# Substitutions in an antibody Fv against a Microbacterium monooxygenase

The Fv covers a patch of the antibiotic biosynthesis monooxygenase from an unclassified Microbacterium where helices lie beside β-strands and a connecting loop. The surface mixes aliphatic and aromatic side chains with charged ones.

Target: MTPLSLTVGATVIWVQLRVRPAEEARFRAAAATLAERSLAEEVGCLQYDVVSLDEASCRYSIYEVYADEAALAAHRAAPHYAEWEAMAPSFFEEGGASIRIGVRMVPPSV

Starting Fv: VH: EVQLQQSGAELVRPGALVKLSCKASGFTITDYEMHWVKQRPEQGLEWIGRIDPEDGETIYDPKFQGKASITADTSSNTAYLQLSSLTSEDTAVYYCARSYELYFSSYMHYWGQGTSVTVSS VL: DIQMTQSPASLSVSVGETVTITCRASENIYLSLAWYQQKQGKSPQLLVYAASYLKDGVPSRFSGSGSGTQYSLKINSLQSEDFGNYYCQHARLDSPSTFGGGTKLEIK

Modelled complex:
């Protein structure tokens, strides 16, 4: 068994976002591209969900799952992540991006 | 209108302790991180640290661990910087700044006017 | 910690010239870079955030660029009010922030 300093479970990221209404169409297109390329091109990206939380307030969540911390590092080194990072500051309200990082305790069945 | 009003100039002796204040108006400090920055005479900017006033969590530059203590009083909408064991190296202007948090980054959008601290023997 | 190396330390230039100031990070900072201007006797002021975004009210003759570890601030058609000190800063929340050493921009 790995030492406690080496977490075995999948790394999960949960992002909550407030998108500026004027940028919503650009955000949706860019987020879709990021999700699609992450799943297609990264062997360690296991899940990437972009979720609309409230139609009226342009609130979104992103739920991401990586095989381990090395897979997360590979995601952040990818060209499609760099393309997203260049656009992302324009999408969000001030203070409108938050992140939580954790370890998946109960893997999905099936 | 966002404003950060810092306390007045301090003339203090070596070995003493000083506590500087940064009173916010036009926003509630629990909504933003507050930064502190040092500038010695004719020198560049040095980041001291930041506080999240909502939970009191702080992060310091290692150079200032044990020298600086950042706190906030949400009831008075004020952030504080305490400097201990003062030496001539602590003679500087000290700025507070309000964060602008954008996609996992914290920029210093609004700045106070600065507080001059002079340590003289 | 992430080290920020800024160059040049000083420039002596004339009004109307174009100036470029550079900043290198010791590791990738993912566009989390700001540029500040400080005029003599004044507080610093944010010019550029997220490497390339101008703060509201900053003249369009200022521009920021770069990625990874290499970043630049460019001032086209320098004006007399642009003289002063300039600082880069990495702004990542996952580590202590640091400033570059600064660039003093003087009238030739």
């Amino acid at each position: 068994m790995t030492p406690l300093s080496l977490t075995v479970g999948a790394t999960v990221i949960w992002v909550q976002l407030r998108v500026r209404p004027a940028e919503e169409a650009r955000f949706r297109a860019a987020a879709a591209t990021l999700a699609e390329r992450s799943l297609a091109e990264e062997v360690g990206c296991l899940q990437y969900d972009v979720v609309s939380l409230d139609e009226a307030s342009c609130r979104y969540s992103i739920y991401e799952v990586y095989a381990d911390e090395a897979a997360l590092a590979a995601h952040r080194a990818a060209p499609h992540y760099a393309e997203w990072e260049a656009m992302a500051p324009s999408f969000f309200e001030e203070g409108g991006a938050s992140i939580r990082i954790g370890v998946r305790m109960v893997p999905p069945s099936v | 209108e966002v404003q950060l009003q810092q306390s007045g100039a301090e003339l203090v002796r070596p070995g003493a302790l000083v506590k500087l204040s940064c009173k916010a108006s036009g926003f509630t400090i629990t909504d933003y991180e507050m930064h502190w920055v040092k500038q010695r005479p004719e020198q560049g900017l040095e980041w001291i640290g930041r506080i999240d006033p909502e939970d009191g969590e702080t992060i310091y530059d290692p150079k200032f661990q044990g020298k600086a203590s950042i706190t906030a009083d949400t009831s008075s909408n004020t952030a504080y910087l305490q400097l201990s064991s003062l030496t001539s190296e602590d003679t500087a202007v000290y700025y507070c700044a309000r964060s602008y948090e954008l996609y996992f980054s914290s920029y210093m959008h609004y700045w106070g006017q600065g507080t001059s601290v002079t340590v003289s023997s | 910690d992430i080290q920020m190396t800024q160059s040049p330390a000083s420039l002596s230039v004339s009004v109307g010239e174009t100036v470029t100031i550079t900043c290198r990070a010791s590791e990738n900072i993912y566009l989390s870079l700001a540029w500040y201007q400080q005029k003599q006797g004044k507080s610093p002021q944010l010019l550029v955030y997220a490497a390339s975004y101008l703060k509201d009210g900053v003249p369009s003759r200022f521009s920021g660029s770069g990625s990874g570890t290499q970043y630049s601030l460019k001032i086209n058609s320098l004006q007399s009010e642009d003289f002063g000190n300039y600082y880069c800063q990495h702004a990542r929340l996952d580590s202590p922030s640091t400033f570059g050493g600064g660039t003093k921009l003087e009238i030739k």

All structures and binding effects described here are computed, and none has been measured. Binder residues are marked HC (heavy chain) or LC (light chain), and unmarked residues belong to the target. Numbering runs sequentially along each chain.

At the start, CDR-H3 lays HC Tyr103 against Trp84, Ala88 and Phe92, and HC Phe104 against the strands. CDR-L1 and CDR-L2 cover the helical stretch from Glu85 to Ser90.

## Trial 1: LC Tyr53Phe

LC Tyr53Phe is disfavored by the calculation, so the starting design remains the running best. This CDR-L2 tyrosine rests on Pro89 and Ser90 and hydrogen bonds to the Ala86 backbone. The variant cannot be placed reliably, but the missing hydroxyl is the likely cost.

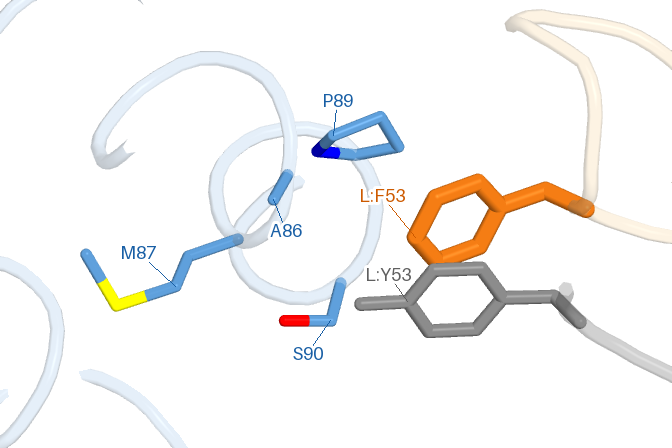
LC Tyr53Phe near Ala86, Pro89 and Ser90, with the old side chain gray, the new one orange and target residues blue. Throughout, dashed lines are the polar contacts of just the one model drawn; the text goes by what most predictions agree on, which may be fewer bonds.

## Trial 2: HC Tyr100Phe and HC Glu101Gln

With HC Tyr100Phe and HC Glu101Gln in CDR-H3, the modelled interface improves, and both are kept. The pose shifts. HC Phe100 touches Gly95 as well as Glu94, while HC Gln101 exchanges a backbone hydrogen bond with Gly95 for contact with Ser98 and a bond to the Ile99 backbone.

HC Tyr103 gives up its Trp84 hydrogen bond and Ala88 contact, gaining Val15 and a backbone bond with Ala97. HC Glu54 pairs with Arg100, while HC Arg98 releases Glu94. Neither substitution can be credited alone.

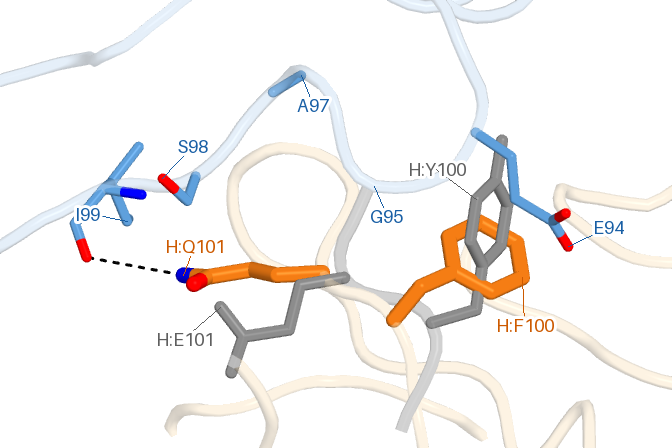
HC Tyr100Phe and HC Glu101Gln near Glu94, Gly95, Ser98 and Ile99, with the old binder superposed on the new pose.

## Trial 3: LC Arg92Asp

LC Arg92Asp makes the modelled interaction stronger and is carried forward. The CDR-L3 arginine sits close to Arg76, so its removal probably relieves repulsion; the aspartate has no consistent partner in this model. Nearby, LC Leu93 gains contact with Ile99, and LC Asp94 loses a salt bridge to Arg76.

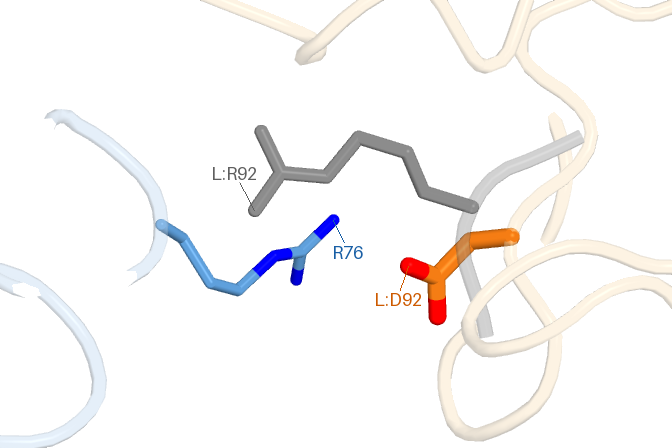
LC Arg92Asp beside Arg76.

## Trial 4: HC Phe104Trp

HC Phe104Trp is strongly disfavored by the calculation and is dropped. In the running best, the phenylalanine lies among Ile13, Arg76, Tyr81 and Ile99, between helices and strands. The larger indole may not fit there, though the variant gives no dependable pose to check.

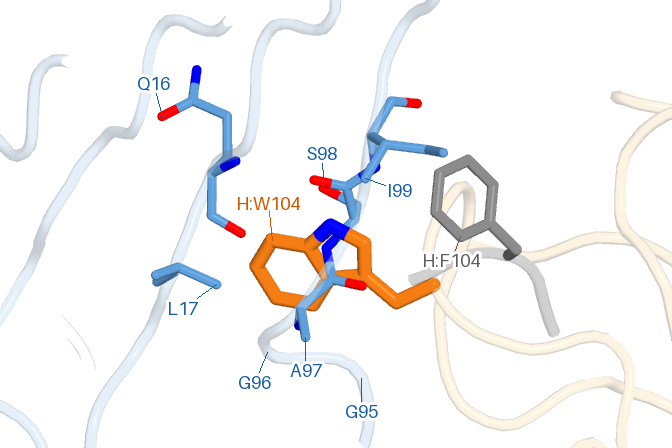
HC Phe104Trp superposed on the earlier pose, with Gln16, Leu17 and Gly95 through Ile99.

## Trial 5: HC His109Tyr, LC Leu31Pro and LC Tyr53Ser

Combining HC His109Tyr, LC Leu31Pro and LC Tyr53Ser is expected to give a much weaker binder, and none is kept. All three replace contact residues: HC His109 bonds to Glu94, LC Leu31 touches Ala86, and LC Tyr53 spans Ala86, Pro89 and Ser90. Proline may distort CDR-L1 and serine lacks the ring, but the pose is uncertain and the effects cannot be separated.

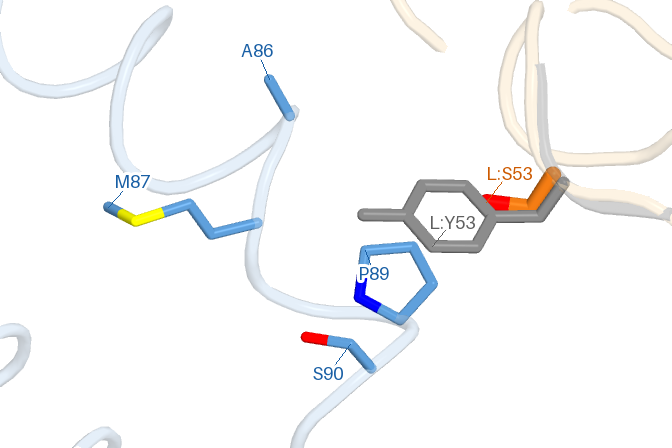
LC Tyr53Ser superposed on the earlier pose, with Ala86, Pro89 and Ser90.

## Trial 6: HC His109Asn

The calculation favors HC His109Asn, which joins the running best. At this CDR-H3 position, asparagine keeps the hydrogen bond to Glu94 without the histidine's packing, and HC Arg98 regains its salt bridge there. A smaller polar group may leave the carboxylate more accessible.

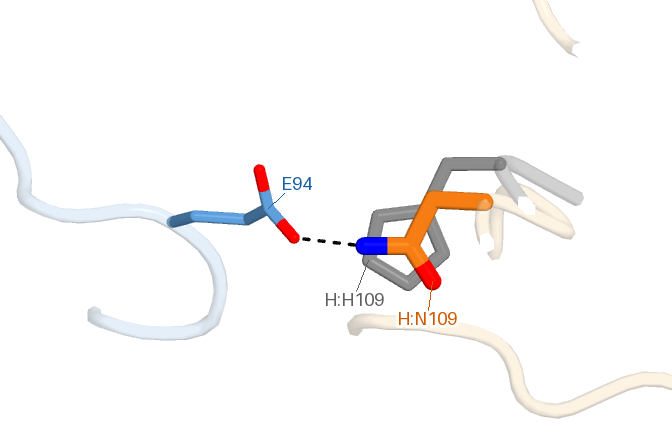
HC His109Asn beside Glu94.

## Trial 7: LC Leu93Tyr

LC Leu93Tyr leaves the modelled interaction about as strong as before and is not adopted. Leucine's nonpolar contact with Ile99 gives way to a hydrogen bond with Arg100, apparently an even trade.

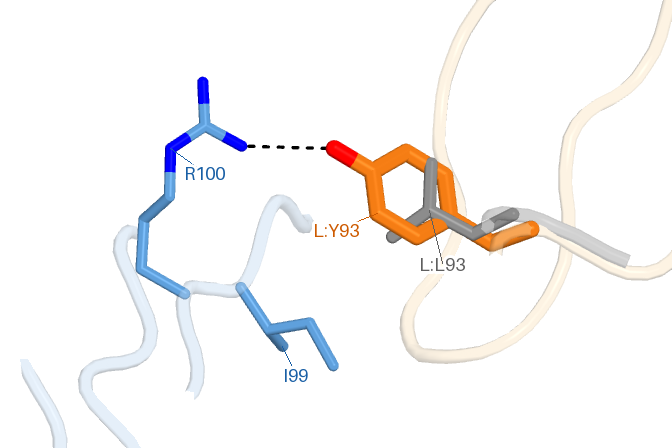
LC Leu93Tyr near Ile99 and Arg100.

## Trial 8: LC Asp94Ser

LC Asp94Ser is neither favored nor disfavored by the calculation, so the aspartate stays. It only grazes Ile101, and serine only grazes Arg76, suggesting a peripheral position. Elsewhere, LC Asp56 approaches the like-charged Glu94, and HC Arg98 and LC Leu93 lose their contacts with Glu94 and Ile99, at no evident net cost.

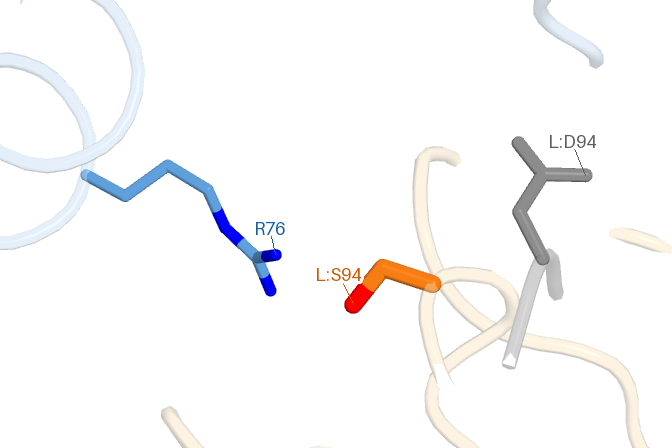
LC Asp94Ser near Arg76, with the old binder superposed on the new pose.

## Trial 9: LC Tyr53Val

The modelled interface deteriorates with LC Tyr53Val, which is set aside. Valine still reaches Pro89 but loses Ser90 and the Ala86 hydrogen bond. HC Phe104 also leaves Ile13, and LC Leu93 leaves Ile99. LC Lys55 replaces HC Arg98 at Glu94 and LC Asp56 pairs with Arg20, but these salt bridges seem insufficient compensation.

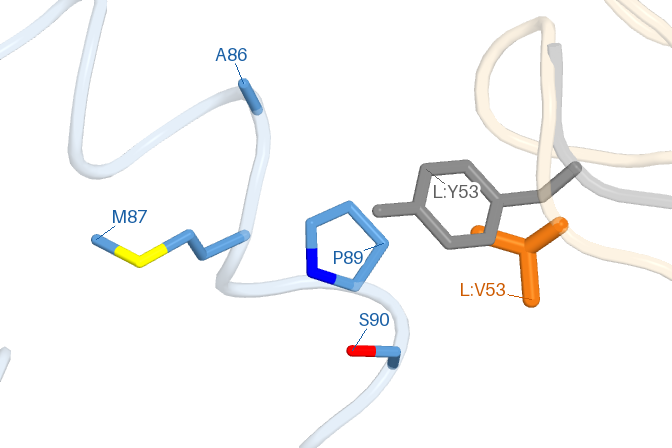
LC Tyr53Val near Ala86, Pro89 and Ser90.

## Trial 10: HC Tyr103Glu

With HC Tyr103Glu, the modelled interaction gets much weaker, and the tyrosine stays. It sits among Val15, Trp84, Phe92 and Ala97, with a backbone bond to the last. The variant has no reliable placement, plausibly because burying a carboxylate in this nonpolar site is costly.

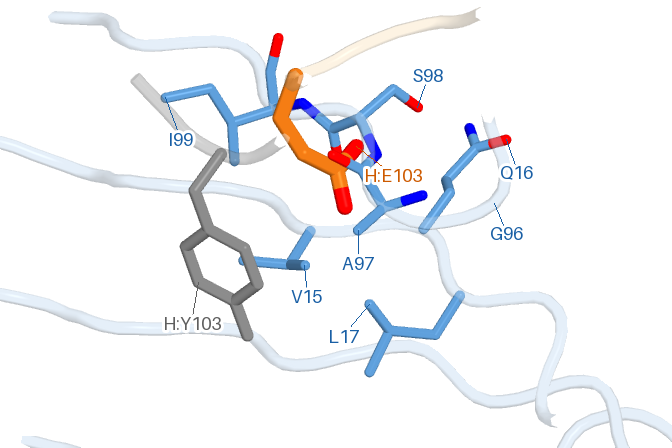
HC Tyr103Glu superposed on the earlier pose, with Val15, Leu17, Ala97 and Ile99.

## Trial 11: HC Phe104Ile

The HC Phe104Ile variant is expected to be a far weaker binder and is discarded. The phenyl ring now contacts Ile13, Arg76, Ile99 and Ile101, whereas isoleucine yields no trustworthy pose. Taken with the tryptophan result, this suggests that the site needs a particular size and shape as well as hydrophobicity.

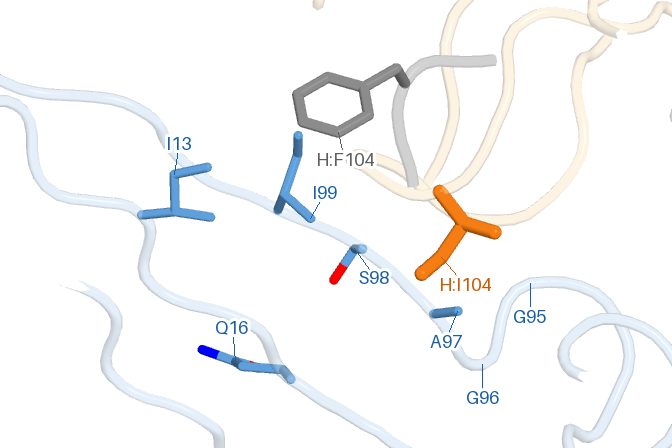
HC Phe104Ile superposed on the earlier pose, with Ile13, Gln16 and Gly95 through Ile99.

## Trial 12: HC Phe100Arg and LC Tyr49Asn

Under HC Phe100Arg and LC Tyr49Asn, the modelled interface deteriorates sharply, and neither is retained. HC Phe100 lies on Glu94 and Gly95, while the framework residue LC Tyr49 just brushes Pro89. Arginine might seem a natural partner for Glu94, but no convincing pose emerges. Losing either ring could be responsible.

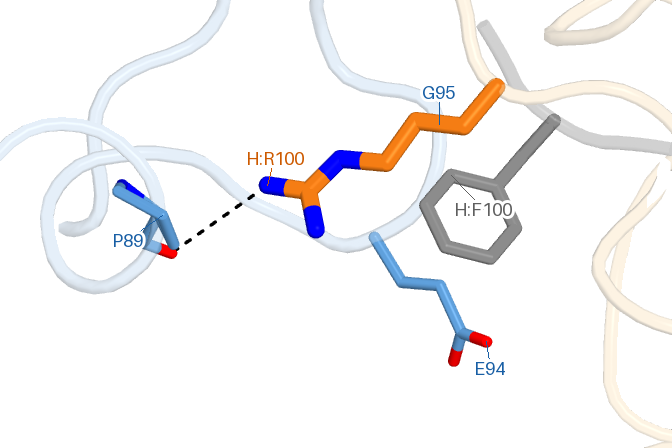
HC Phe100Arg near Pro89, Glu94 and Gly95.

## Trial 13: LC Tyr30Gly

LC Tyr30Gly is favored by the calculation and is kept. The CDR-L1 tyrosine only skims Arg76 and Glu85, and glycine stays marginally in touch with Glu85. Neighboring LC Leu31 gains a backbone hydrogen bond to Glu85, while HC Arg98 loses its Glu94 salt bridge. Glycine may let the loop settle against the helix.

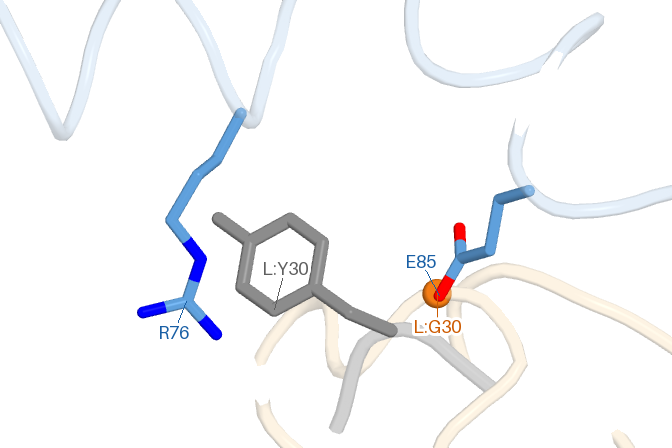
LC Tyr30Gly near Arg76 and Glu85.

## Trial 14: HC Glu57Asn, LC Ala91Ser and LC Leu93Tyr

Together, HC Glu57Asn, LC Ala91Ser and LC Leu93Tyr strengthen the modelled interaction, and all are carried forward. The first two, in CDR-H2 and CDR-L3, make no persistent target contact before or after. LC Tyr93 lies on Ile101, where leucine touches Ile99. Since that substitution alone is neutral in an earlier background, the contacts do not establish the source of the gain.

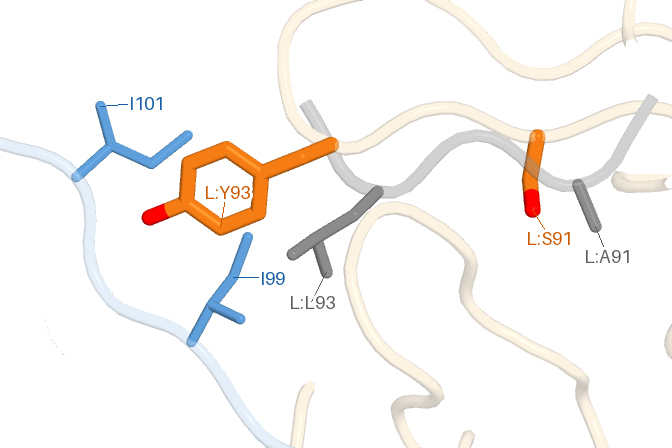
LC Leu93Tyr and LC Ala91Ser with Ile99 and Ile101.

## Trial 15: HC Glu54Asp and LC Tyr53Leu

HC Glu54Asp with LC Tyr53Leu is expected to give a weaker binder, so the running best stands. The shorter CDR-H2 acid keeps its salt bridge to Arg100. Leucine, like valine, retains Pro89 but loses Ser90 and the Ala86 bond, making it the likelier cause, although it is not tested alone.

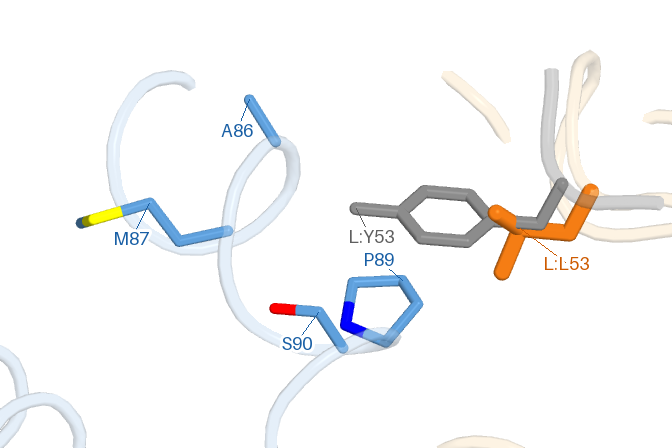
LC Tyr53Leu near Ala86, Pro89 and Ser90.

## Trial 16: LC Tyr93Pro

LC Tyr93Pro greatly weakens the modelled interaction and is dropped. The Ile101 contact disappears, along with a salt bridge that LC Asp92 now makes to Arg76. Proline's constrained backbone may reshape CDR-L3 and displace its neighbor.

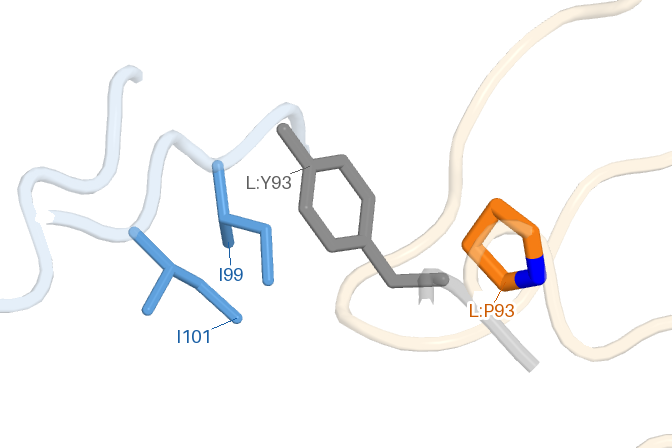
LC Tyr93Pro with Ile99 and Ile101.

## The resulting design

The overall best comes from trial 14 and is expected to be a much stronger binder than the start. It carries HC Glu57Asn, HC Tyr100Phe, HC Glu101Gln and HC His109Asn, with LC Tyr30Gly, LC Ala91Ser, LC Arg92Asp and LC Leu93Tyr.

Final Fv: VH: EVQLQQSGAELVRPGALVKLSCKASGFTITDYEMHWVKQRPEQGLEWIGRIDPEDGNTIYDPKFQGKASITADTSSNTAYLQLSSLTSEDTAVYYCARSFQLYFSSYMNYWGQGTSVTVSS VL: DIQMTQSPASLSVSVGETVTITCRASENIGLSLAWYQQKQGKSPQLLVYAASYLKDGVPSRFSGSGSGTQYSLKINSLQSEDFGNYYCQHSDYDSPSTFGGGTKLEIK

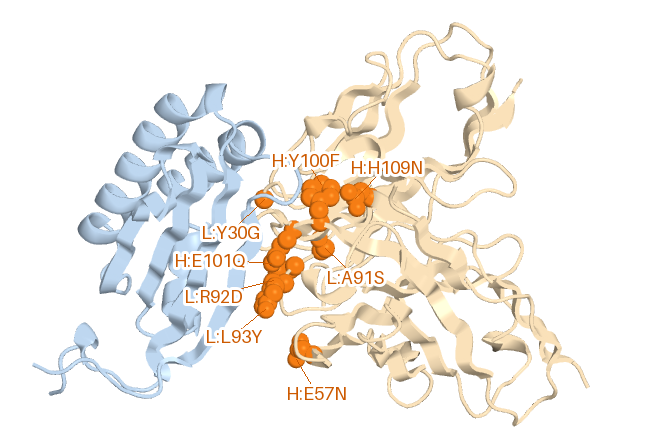
The final complex, with the target pale blue, the binder pale orange and side chains that differ from the start as orange spheres.

## What this target wants from a binder

The predictions favor an aromatic core in CDR-H3: HC Tyr103 against Val15, Trp84 and Phe92, and HC Phe104 among Ile13, Arg76, Tyr81, Ile99 and Ile101. Beside them, HC Phe100, HC Gln101 and HC Leu102 cover the Glu94 loop, Ser98 and Pro89. On the helical stretch, they favor LC Tyr53, which offers both a ring for Pro89 and Ser90 and a hydroxyl for the Ala86 backbone.

Around this core, the preferred design matches charges: HC Glu54 with Arg100, LC Asp92 with Arg76 and LC Lys55 with Glu94. The calculation also favors the compact hydrogen bond donor HC Asn109 at Glu94, and LC Gly30 beside the LC Leu31 contact with Glu85.

The predictions argue against an acid at HC 103, a bulkier or branched aliphatic replacement at HC 104, giving up tyrosine at LC 53, a positive charge near Arg76, and proline at LC 93.